# Recognizing a bacterial methyltransferase with a minibinder

A surface that mixes grease with charge poses a chemical problem: a partner must cover the nonpolar side chains without stranding the polar groups beside them. This site, on a bacterial methylated-DNA--protein-cysteine methyltransferase, sets leucines among charged residues on helices, next to a loop with accessible backbone groups. The binder is a 65-residue minibinder.

Target sequence: MQRIDSLSWSELESPFGSLLAAASECGLAILMRTDSRYMPQGERGKHCPGLPLFTELSRQLEAYAAGERREFSVPLDPHGTEFQLRVWQALLRIPWGSTTSYLQLARELGNEGAVRAVGHANGRNPIHILIPCHRVIGGDGSLRGYAGGIGMKQQLLEIEGHAAQTRQAGLFG

Starting binder: SEEEELERKMRARGLSKEERELVKRYVRAGGPRATESSLANLSKEELRRIIKLLLRGQIYFANRR

Here is the predicted structure of the unmutated complex.
């Protein structure tokens, strides 16, 4: 359970909507839309809208949304079990512009039998965008789901050049 | 050696002796390429600590696969 009463936080306006950002002394611990499925409950810690980490995070998010940045350099400190942390770390190895399947991710972790557990850990990622859980899709190419909403997952994949998600609206409209 | 180079980098980044020994055990088990069976020689808490060091950017491995 992520305790947020010890984290410094801000709500950031971003190209992806309002995001809760929260950080420990060691790095960013939470980044998600304020309407996300697993938004932490309880009293928040210190409101720090001017924290240099949050200012830099906003700058990187703007550049990413504009197609000018592919990788993030903000230090990360997510809270989780050893298994969750291994899954989230494996997500970071999926390159910008690539996707993988839940089965393939389980194979990379050396446990093909853990596909459901991998999917669950992927959905519980507390740091959206920077830990790229949106890059995991169904083996059939379907998006399946996303804790920040399927529309955000589509948006992120489109920024990263995933052709299957590109609408052709306006070509004939 | 590769281990000597790793030790030098870890000292430069301020890792404690305990942290440096832990990272060396992780590298000996295969590091980023370790299988679940290779990691069985590290406790769950030890693995959590190593992964948090990686995520915080306190250590890096150049070889990605």
């Amino acid at each position: 359970m992520q305790r947020i009463d010890s984290l410094s936080w801000s709500e950031l306006e971003s190209p992806f909507g309002s995001l809760l950002a929260a950080a420990s002394e060691c790095g960013l611990a939470i980044l998600m839309r304020t309407d996300s499925r697993y938004m932490p409950q309880g009293e928040r810690g210190k409101h720090c809208p001017g924290l240099p980490l949050f200012t830099e995070l906003s700058r990187q998010l703007e550049a990413y949304a504009a197609g000018e940045r592919r990788e993030f350099s903000v230090p990360l400190d997510p809270h989780g079990t050893e298994f969750q942390l291994r899954v989230w770390q494996a997500l970071l190895r999926i390159p910008w512009g690539s996707t993988t399947s839940y089965l393939q991710l389980a194979r990379e972790l050396g446990n093909e039998g853990a596909v459901r557990a991998v999917g669950h850990a992927n959905g519980r990622n507390p740091i959206h965008i920077l830990i790229p859980c949106h890059r995991v899709i169904g083996g059939d190419g379907s998006l399946r789901g996303y804790a920040g909403g399927i529309g955000m997952k589509q948006q992120l994949l489109e920024i990263e050049g995933h052709a299957a998600q590109t609408r052709q609206a306006g070509l004939f409209g | 050696s590769e281990e000597e180079e790793l030790e030098r980098k870890m000292r430069a980044r301020g890792l404690s002796k305990e942290e440096r020994e832990l990272v060396k055990r992780y590298v000996r088990a295969g590091g980023p390429r370790a299988t679940e069976s290779s990691l069985a020689n590290l406790s769950k808490e030890e693995l959590r600590r190593i992964i948090k060091l990686l995520l915080r950017g306190q250590i890096y491995f150049a070889n990605r696969r």

All structures and outcomes here come from computation, not experiment. Each round modifies the incumbent, the best design so far, and its substitutions carry forward only if the variant improves on it. Substitutions are always in the binder.

## Round 1

The calculations indicate that L to V at position 55 disfavors complex formation. On the binder's fourth helix, L55 rests against target L76 and P78 and shares a backbone hydrogen bond with L76. The variant has no reliable pose. Valine, shorter and less suited to helices, probably fills this spot poorly.

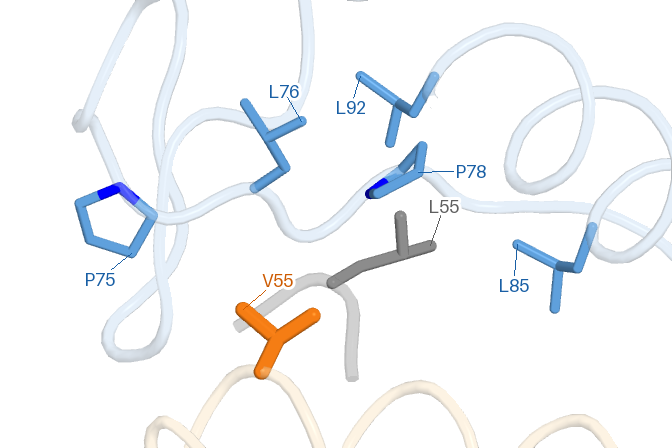
L to V at position 55 on the earlier pose, near target L76 and P78, with the old side chain gray, the new one orange and target residues blue. Each close-up shows one of several predicted models, with close polar atoms joined by dashes; the text follows the consensus of the predictions, so the two can differ.

## Round 2

With L to Q at position 55 and R to E at position 56, the variant is predicted to underperform the incumbent. Binder R56 touches target C26, bonds to the L76 backbone and forms a salt bridge with D77. No dependable pose emerges. Glutamate could repel D77, and glutamine puts a polar group in a nonpolar contact, so either may be responsible.

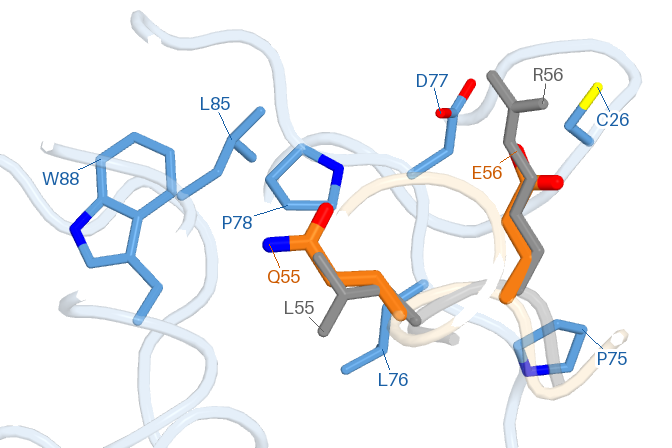
L to Q at position 55 and R to E at position 56 on the earlier pose, with target L76, D77 and P78.

## Round 3

Combining Y to H at position 26 with I to V at position 51 hurts predicted binding. Binder Y26, on the second helix, only grazes target Q89, whereas I51, on the fourth, lies against target L85, R86 and Q89. The variant's placement is uncertain. Shrinking this central side chain is a plausible cause, but the histidine may contribute.

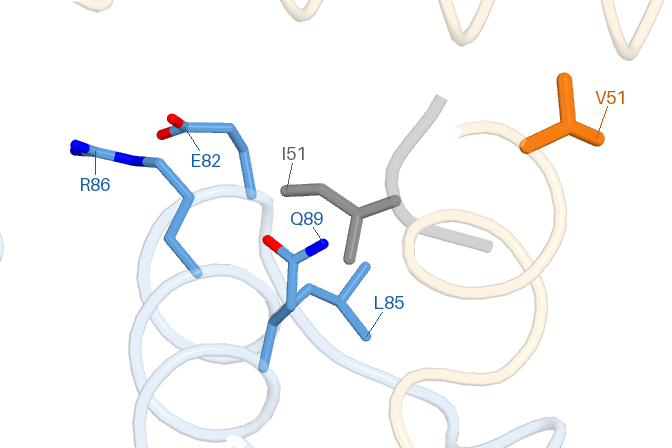
I to V at position 51 on the earlier pose, with target L85, R86 and Q89.

## Round 4

After E to L at position 36, the binder is expected to hold the target more tightly, and this variant becomes the incumbent. The third helix gives up its salt bridge from E36 to target R86, and leucine finds no lasting contact. Elsewhere, binder Y26 gains a hydrogen bond to target Q89, P32 meets target R93 and Q58 meets target S73, while R56 loses its bridge to target D77. The benefit may therefore be indirect, through a shift in how the binder sits.

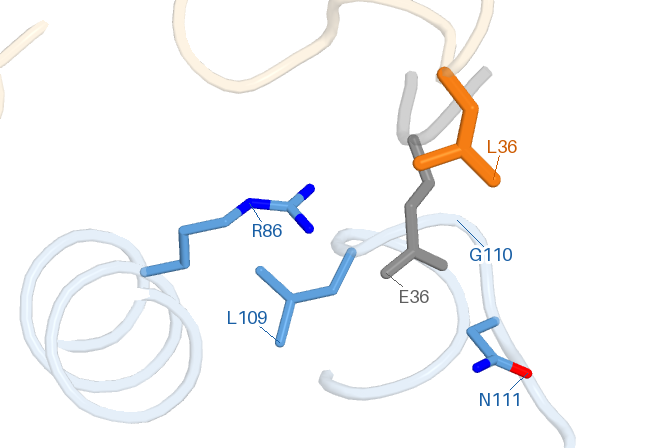
E to L at position 36, with target R86 and L109.

## Round 5

For predicted binding, P to R at position 32 is strongly detrimental. This loop proline lies against target R93, and with arginine the complex cannot be modelled confidently. The substitution removes a backbone constraint and brings like charges together, both plausible costs.

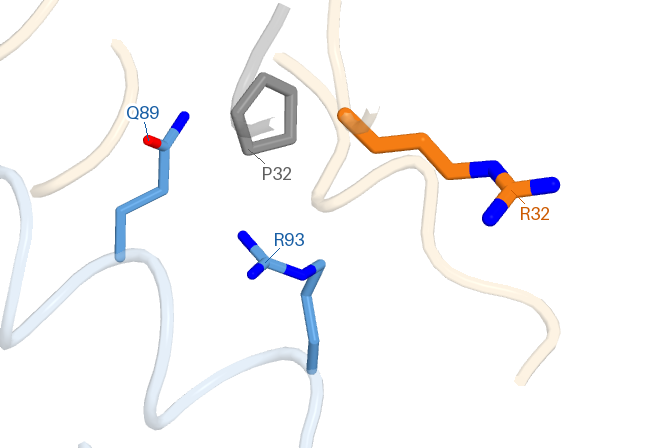
P to R at position 32 on the earlier pose, with target Q89 and R93.

## Round 6

With R to Y at position 56 and Q to M at position 58, computed engagement falls sharply. Binder R56 contacts target C26 and L76. Loop residue Q58 lies along target S73, V74 and P75, hydrogen bonding to the V74 backbone. Both grips on the target loop are altered at once, and without a trustworthy pose their roles cannot be separated.

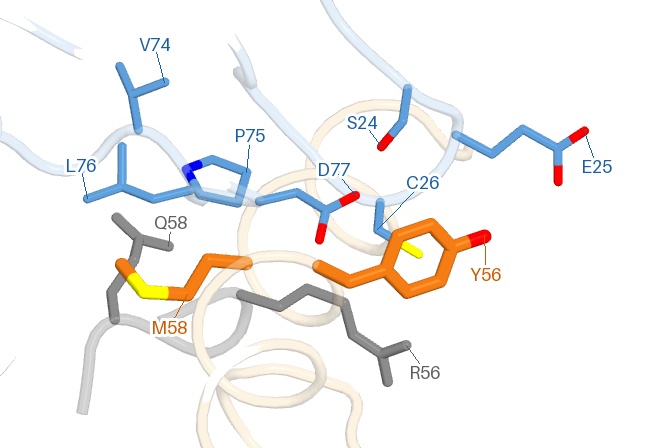
R to Y at position 56 and Q to M at position 58 on the earlier pose, with target C26, V74 and L76.

## Round 7

The calculations indicate that R to F at position 56, on its own, strongly disfavors association. The pose becomes unreliable. Although phenylalanine could keep the backbone bond to target L76, a rigid, neutral ring may fit poorly between target C26 and the acidic D77, where arginine is flexible and positive.

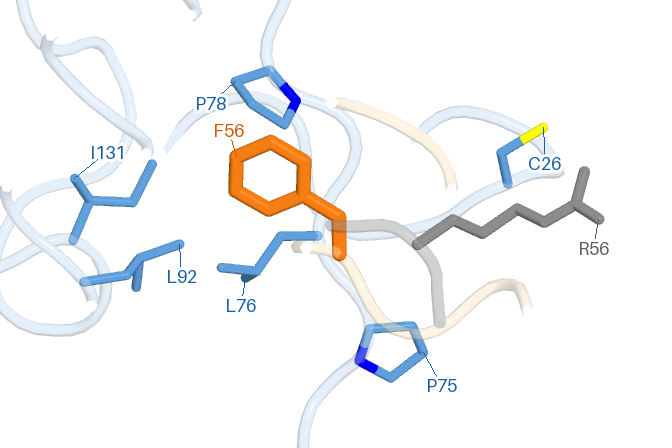
R to F at position 56, with target C26, L76 and P78.

## Round 8

The variant with Y to W at position 26 and P to A at position 32 is predicted to fall far short of the incumbent. Tryptophan lacks the hydroxyl with which Y26 presumably bonds to target Q89, and alanine lacks the ring that meets target R93. Either loss could explain the absence of a settled pose.

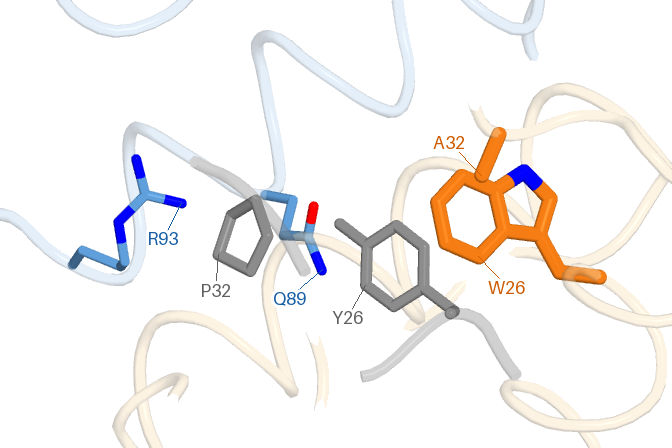
Y to W at position 26 and P to A at position 32 on the earlier pose, with target Q89 and R93.

## Round 9

Pairing L to A at position 47 with R to Q at position 48 badly hurts modelled binding. On the fourth helix, L47 touches target E82, while R48 spans target T81, E82 and L85 and hydrogen bonds to the G80 backbone. The variant has no dependable placement. Both replacements are shorter and may leave this patch uncovered.

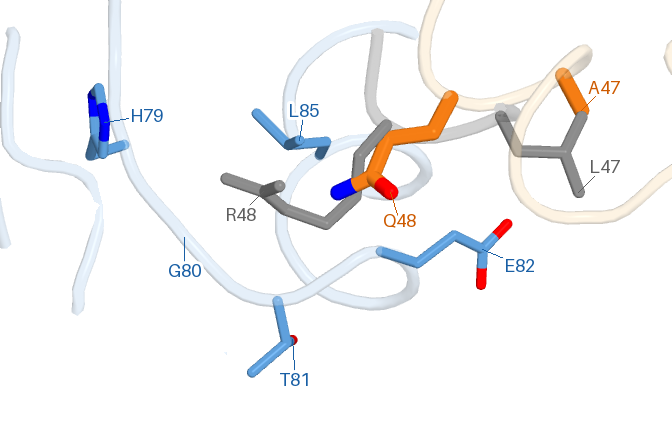
L to A at position 47 and R to Q at position 48, with target G80, E82 and L85.

## Round 10

After Q to A at position 58, the predicted hold is much looser. A methyl group can neither stretch along target S73 to P75 nor donate a hydrogen bond to V74. No convincing pose remains, suggesting that glutamine helps anchor the binder to this loop.

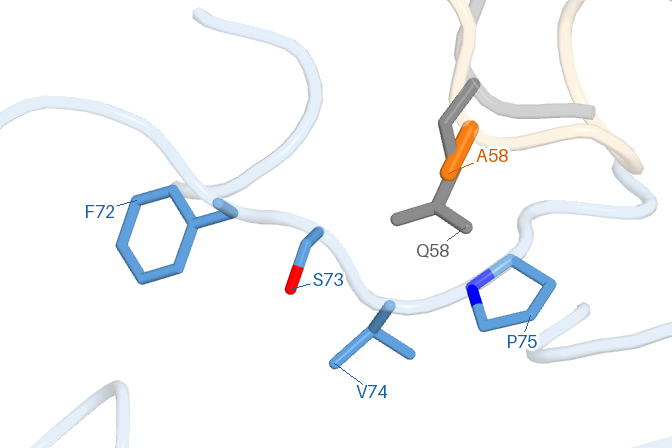
Q to A at position 58, with target S73, V74 and P75.

## Round 11

Taken together, R to E at position 56 and Y to W at position 60 are computed to be highly detrimental. Glutamate again introduces negative charge near target D77, while tryptophan enlarges a loop side chain that rests on target L92. The pose is uncertain, and tryptophan's own effect is unknown.

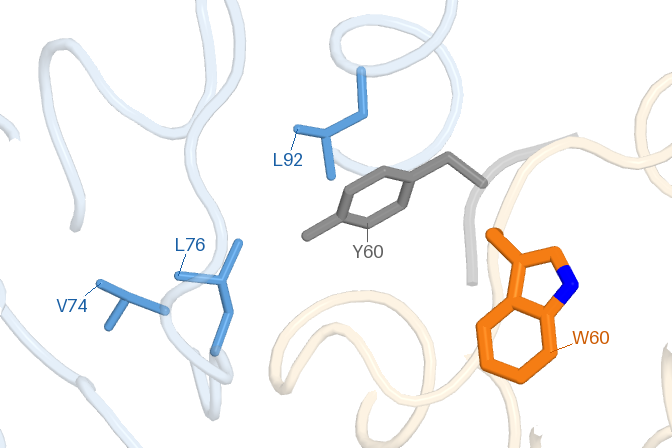
Y to W at position 60 on the earlier pose, with target L76 and L92.

## Round 12

With I to V at position 50 and K to R at position 52, predicted engagement improves, and both substitutions pass into the incumbent. Neither residue at position 50 steadily touches the target. On the same helix, R52 keeps lysine's salt bridge to target D77 and contact with L85, but loses its hydrogen bond to the P78 backbone. Binder P32 now also meets target Q89, and the A34 backbone bonds to target R86. These distant gains may explain the result, though neither substitution can take sole credit.

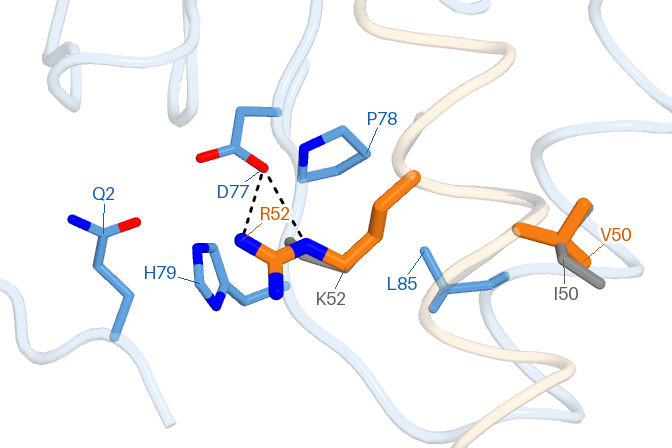
I to V at position 50 and K to R at position 52, with target D77, P78 and L85.

## Round 13

The calculations indicate that R to Y at position 48 strongly disfavors the complex, leaving no secure pose. Tyrosine has bulk, but probably cannot imitate a flexible, cationic chain that runs past target E82 and L85 to bond with the G80 backbone.

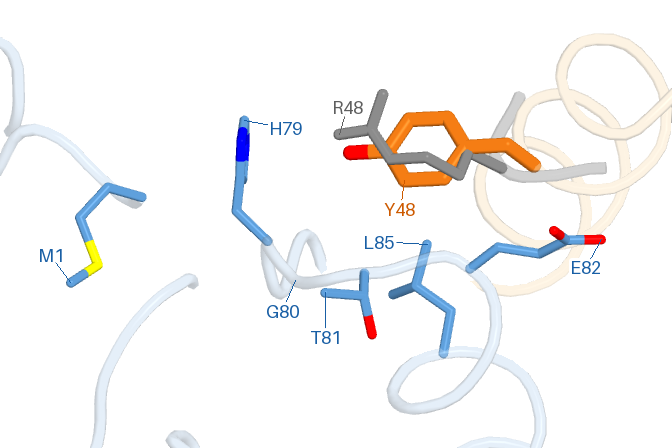
R to Y at position 48, with target G80, T81, E82 and L85.

## Round 14

The variant with L to I at position 47 is predicted to outperform the incumbent, and replaces it. Isoleucine keeps the contact with target E82 and adds R86, while binder N63 gains contact with target P95. Since the two side chains are isomers, the advantage probably lies in shape, with the earlier branch fitting the nonpolar stems of these charged residues.

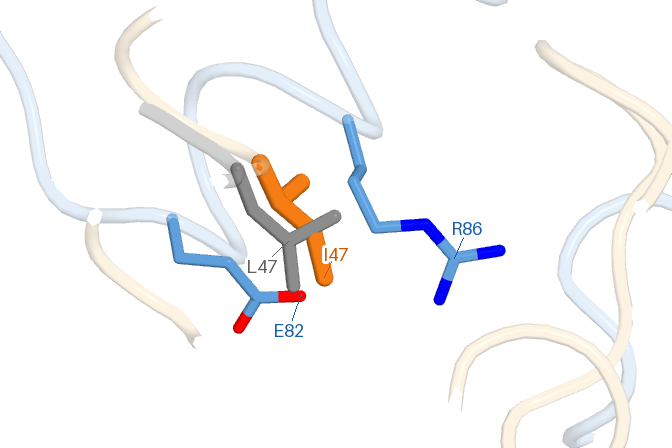
L to I at position 47, with target E82 and R86.

## Round 15

I to E at position 51 severely hurts predicted binding. Isoleucine covers target L85, R86 and Q89, and the glutamate variant finds no reliable pose. Despite the nearby arginine, burying a carboxylate against leucine is likely to be costly.

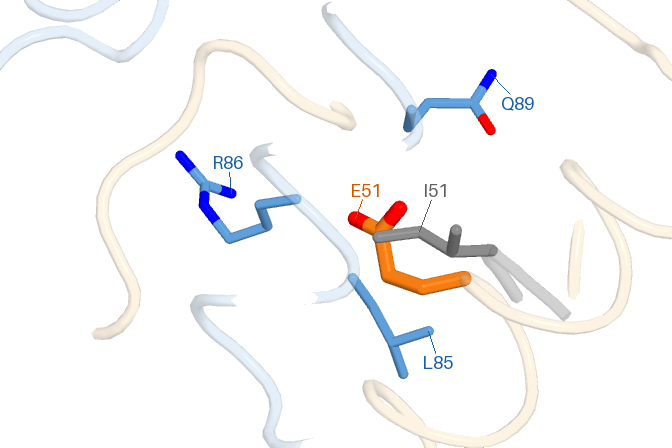
I to E at position 51, with target L85, R86 and Q89.

## Round 16

After P to V at position 32, the binder is expected to hold on far more loosely. Valine keeps the contact with target Q89, adds A90 and bonds through its backbone to R86, but leaves R93. Binder N63 also loses target P95. Every replacement tried for this proline accompanies a large decline, suggesting that its ring sets the loop's shape.

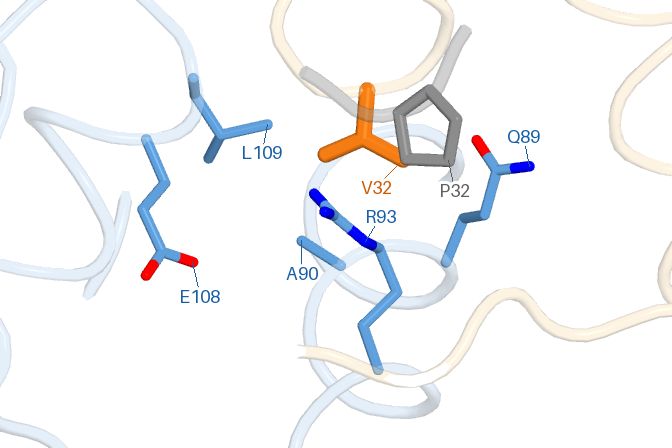
P to V at position 32, with target Q89, A90 and R93.

## Round 17

In terms of computed binding, N to T at position 63 is detrimental. In the binder's tail, N63 touches target R93 and P95 and hydrogen bonds to R93, both backbone to backbone and through a side chain. Threonine merely rests on R93. A new contact between binder T35 and target G110 apparently fails to compensate.

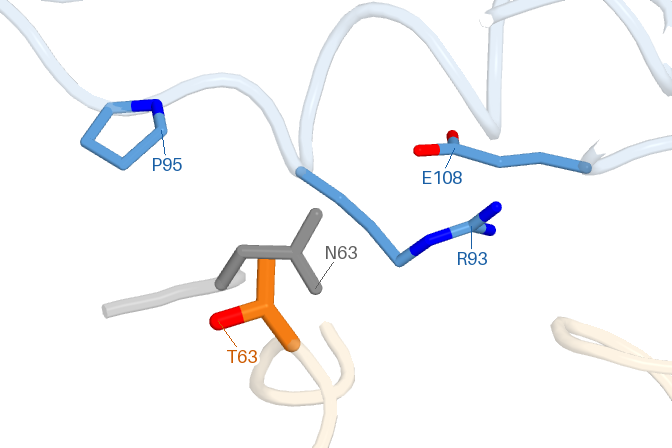
N to T at position 63, with target R93 and P95.

## Round 18

With L to E at position 36, R to Q at position 52 and N to E at position 63, predicted engagement improves, and all three are kept. L36 only brushes target R86, and the restored E36 makes no lasting contact. Q52 surrenders the salt bridge to target D77 and just grazes P78. E63 keeps the backbone bond to target R93 and the contacts with R93 and P95, and adds a salt bridge to R93. That charge pair is a plausible source of the gain, but it is not tested alone.

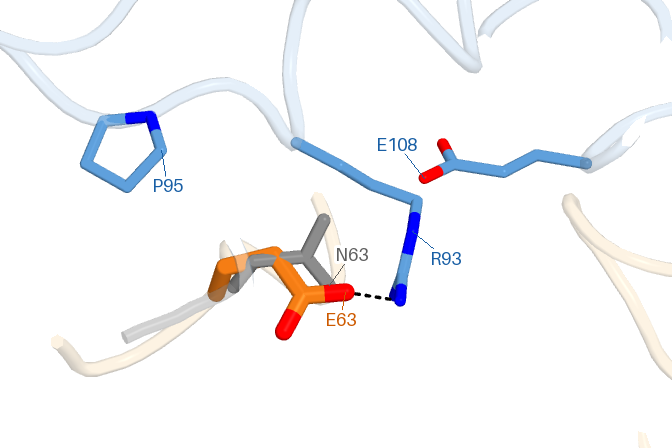
N to E at position 63, with target R93 and P95.

## The resulting design

The round 18 variant is the best overall, with a confidently modelled interface and far better predicted binding than the start. It differs from the starting binder by I47, V50, Q52 and E63.

Final binder: SEEEELERKMRARGLSKEERELVKRYVRAGGPRATESSLANLSKEEIRRVIQLLLRGQIYFAERR

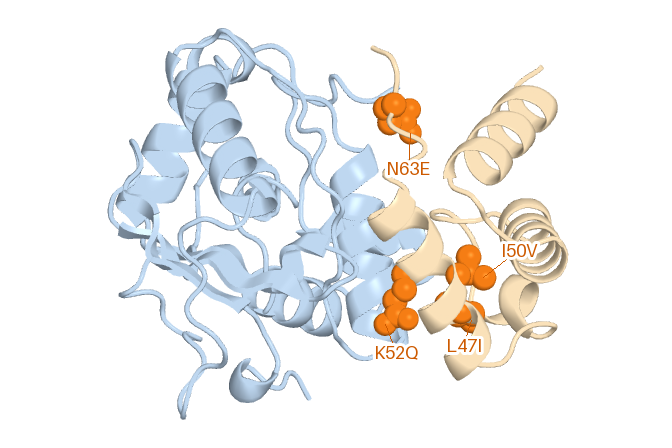
The final complex, with the target pale blue, the binder pale orange and side chains that differ from the start as orange spheres.

## What the predictions favor

At the center, the predictions favor nonpolar side chains of the right shape on the binder's fourth helix: isoleucine at 47 against target E82 and R86, isoleucine at 51 over L85, and leucine at 55 against L76, P78 and L92.

Along the target's loop, they favor long polar side chains. Binder R48 bonds to the G80 backbone, Q58 bonds to the V74 backbone, and R56 lies on C26 and, in the final model, pairs with D77. Around target Q89, L92 and R93, they support keeping binder P32 and, less certainly, Y26 and Y60, with glutamate at 63 a plausible partner for R93. Salt bridges from positions 36 and 52 appear dispensable.

The changes to avoid are shortening the side chain at 55 or 58, placing a charge at 51, exchanging R48 or R56 for an aromatic ring, putting threonine at 63, and replacing the proline at 32.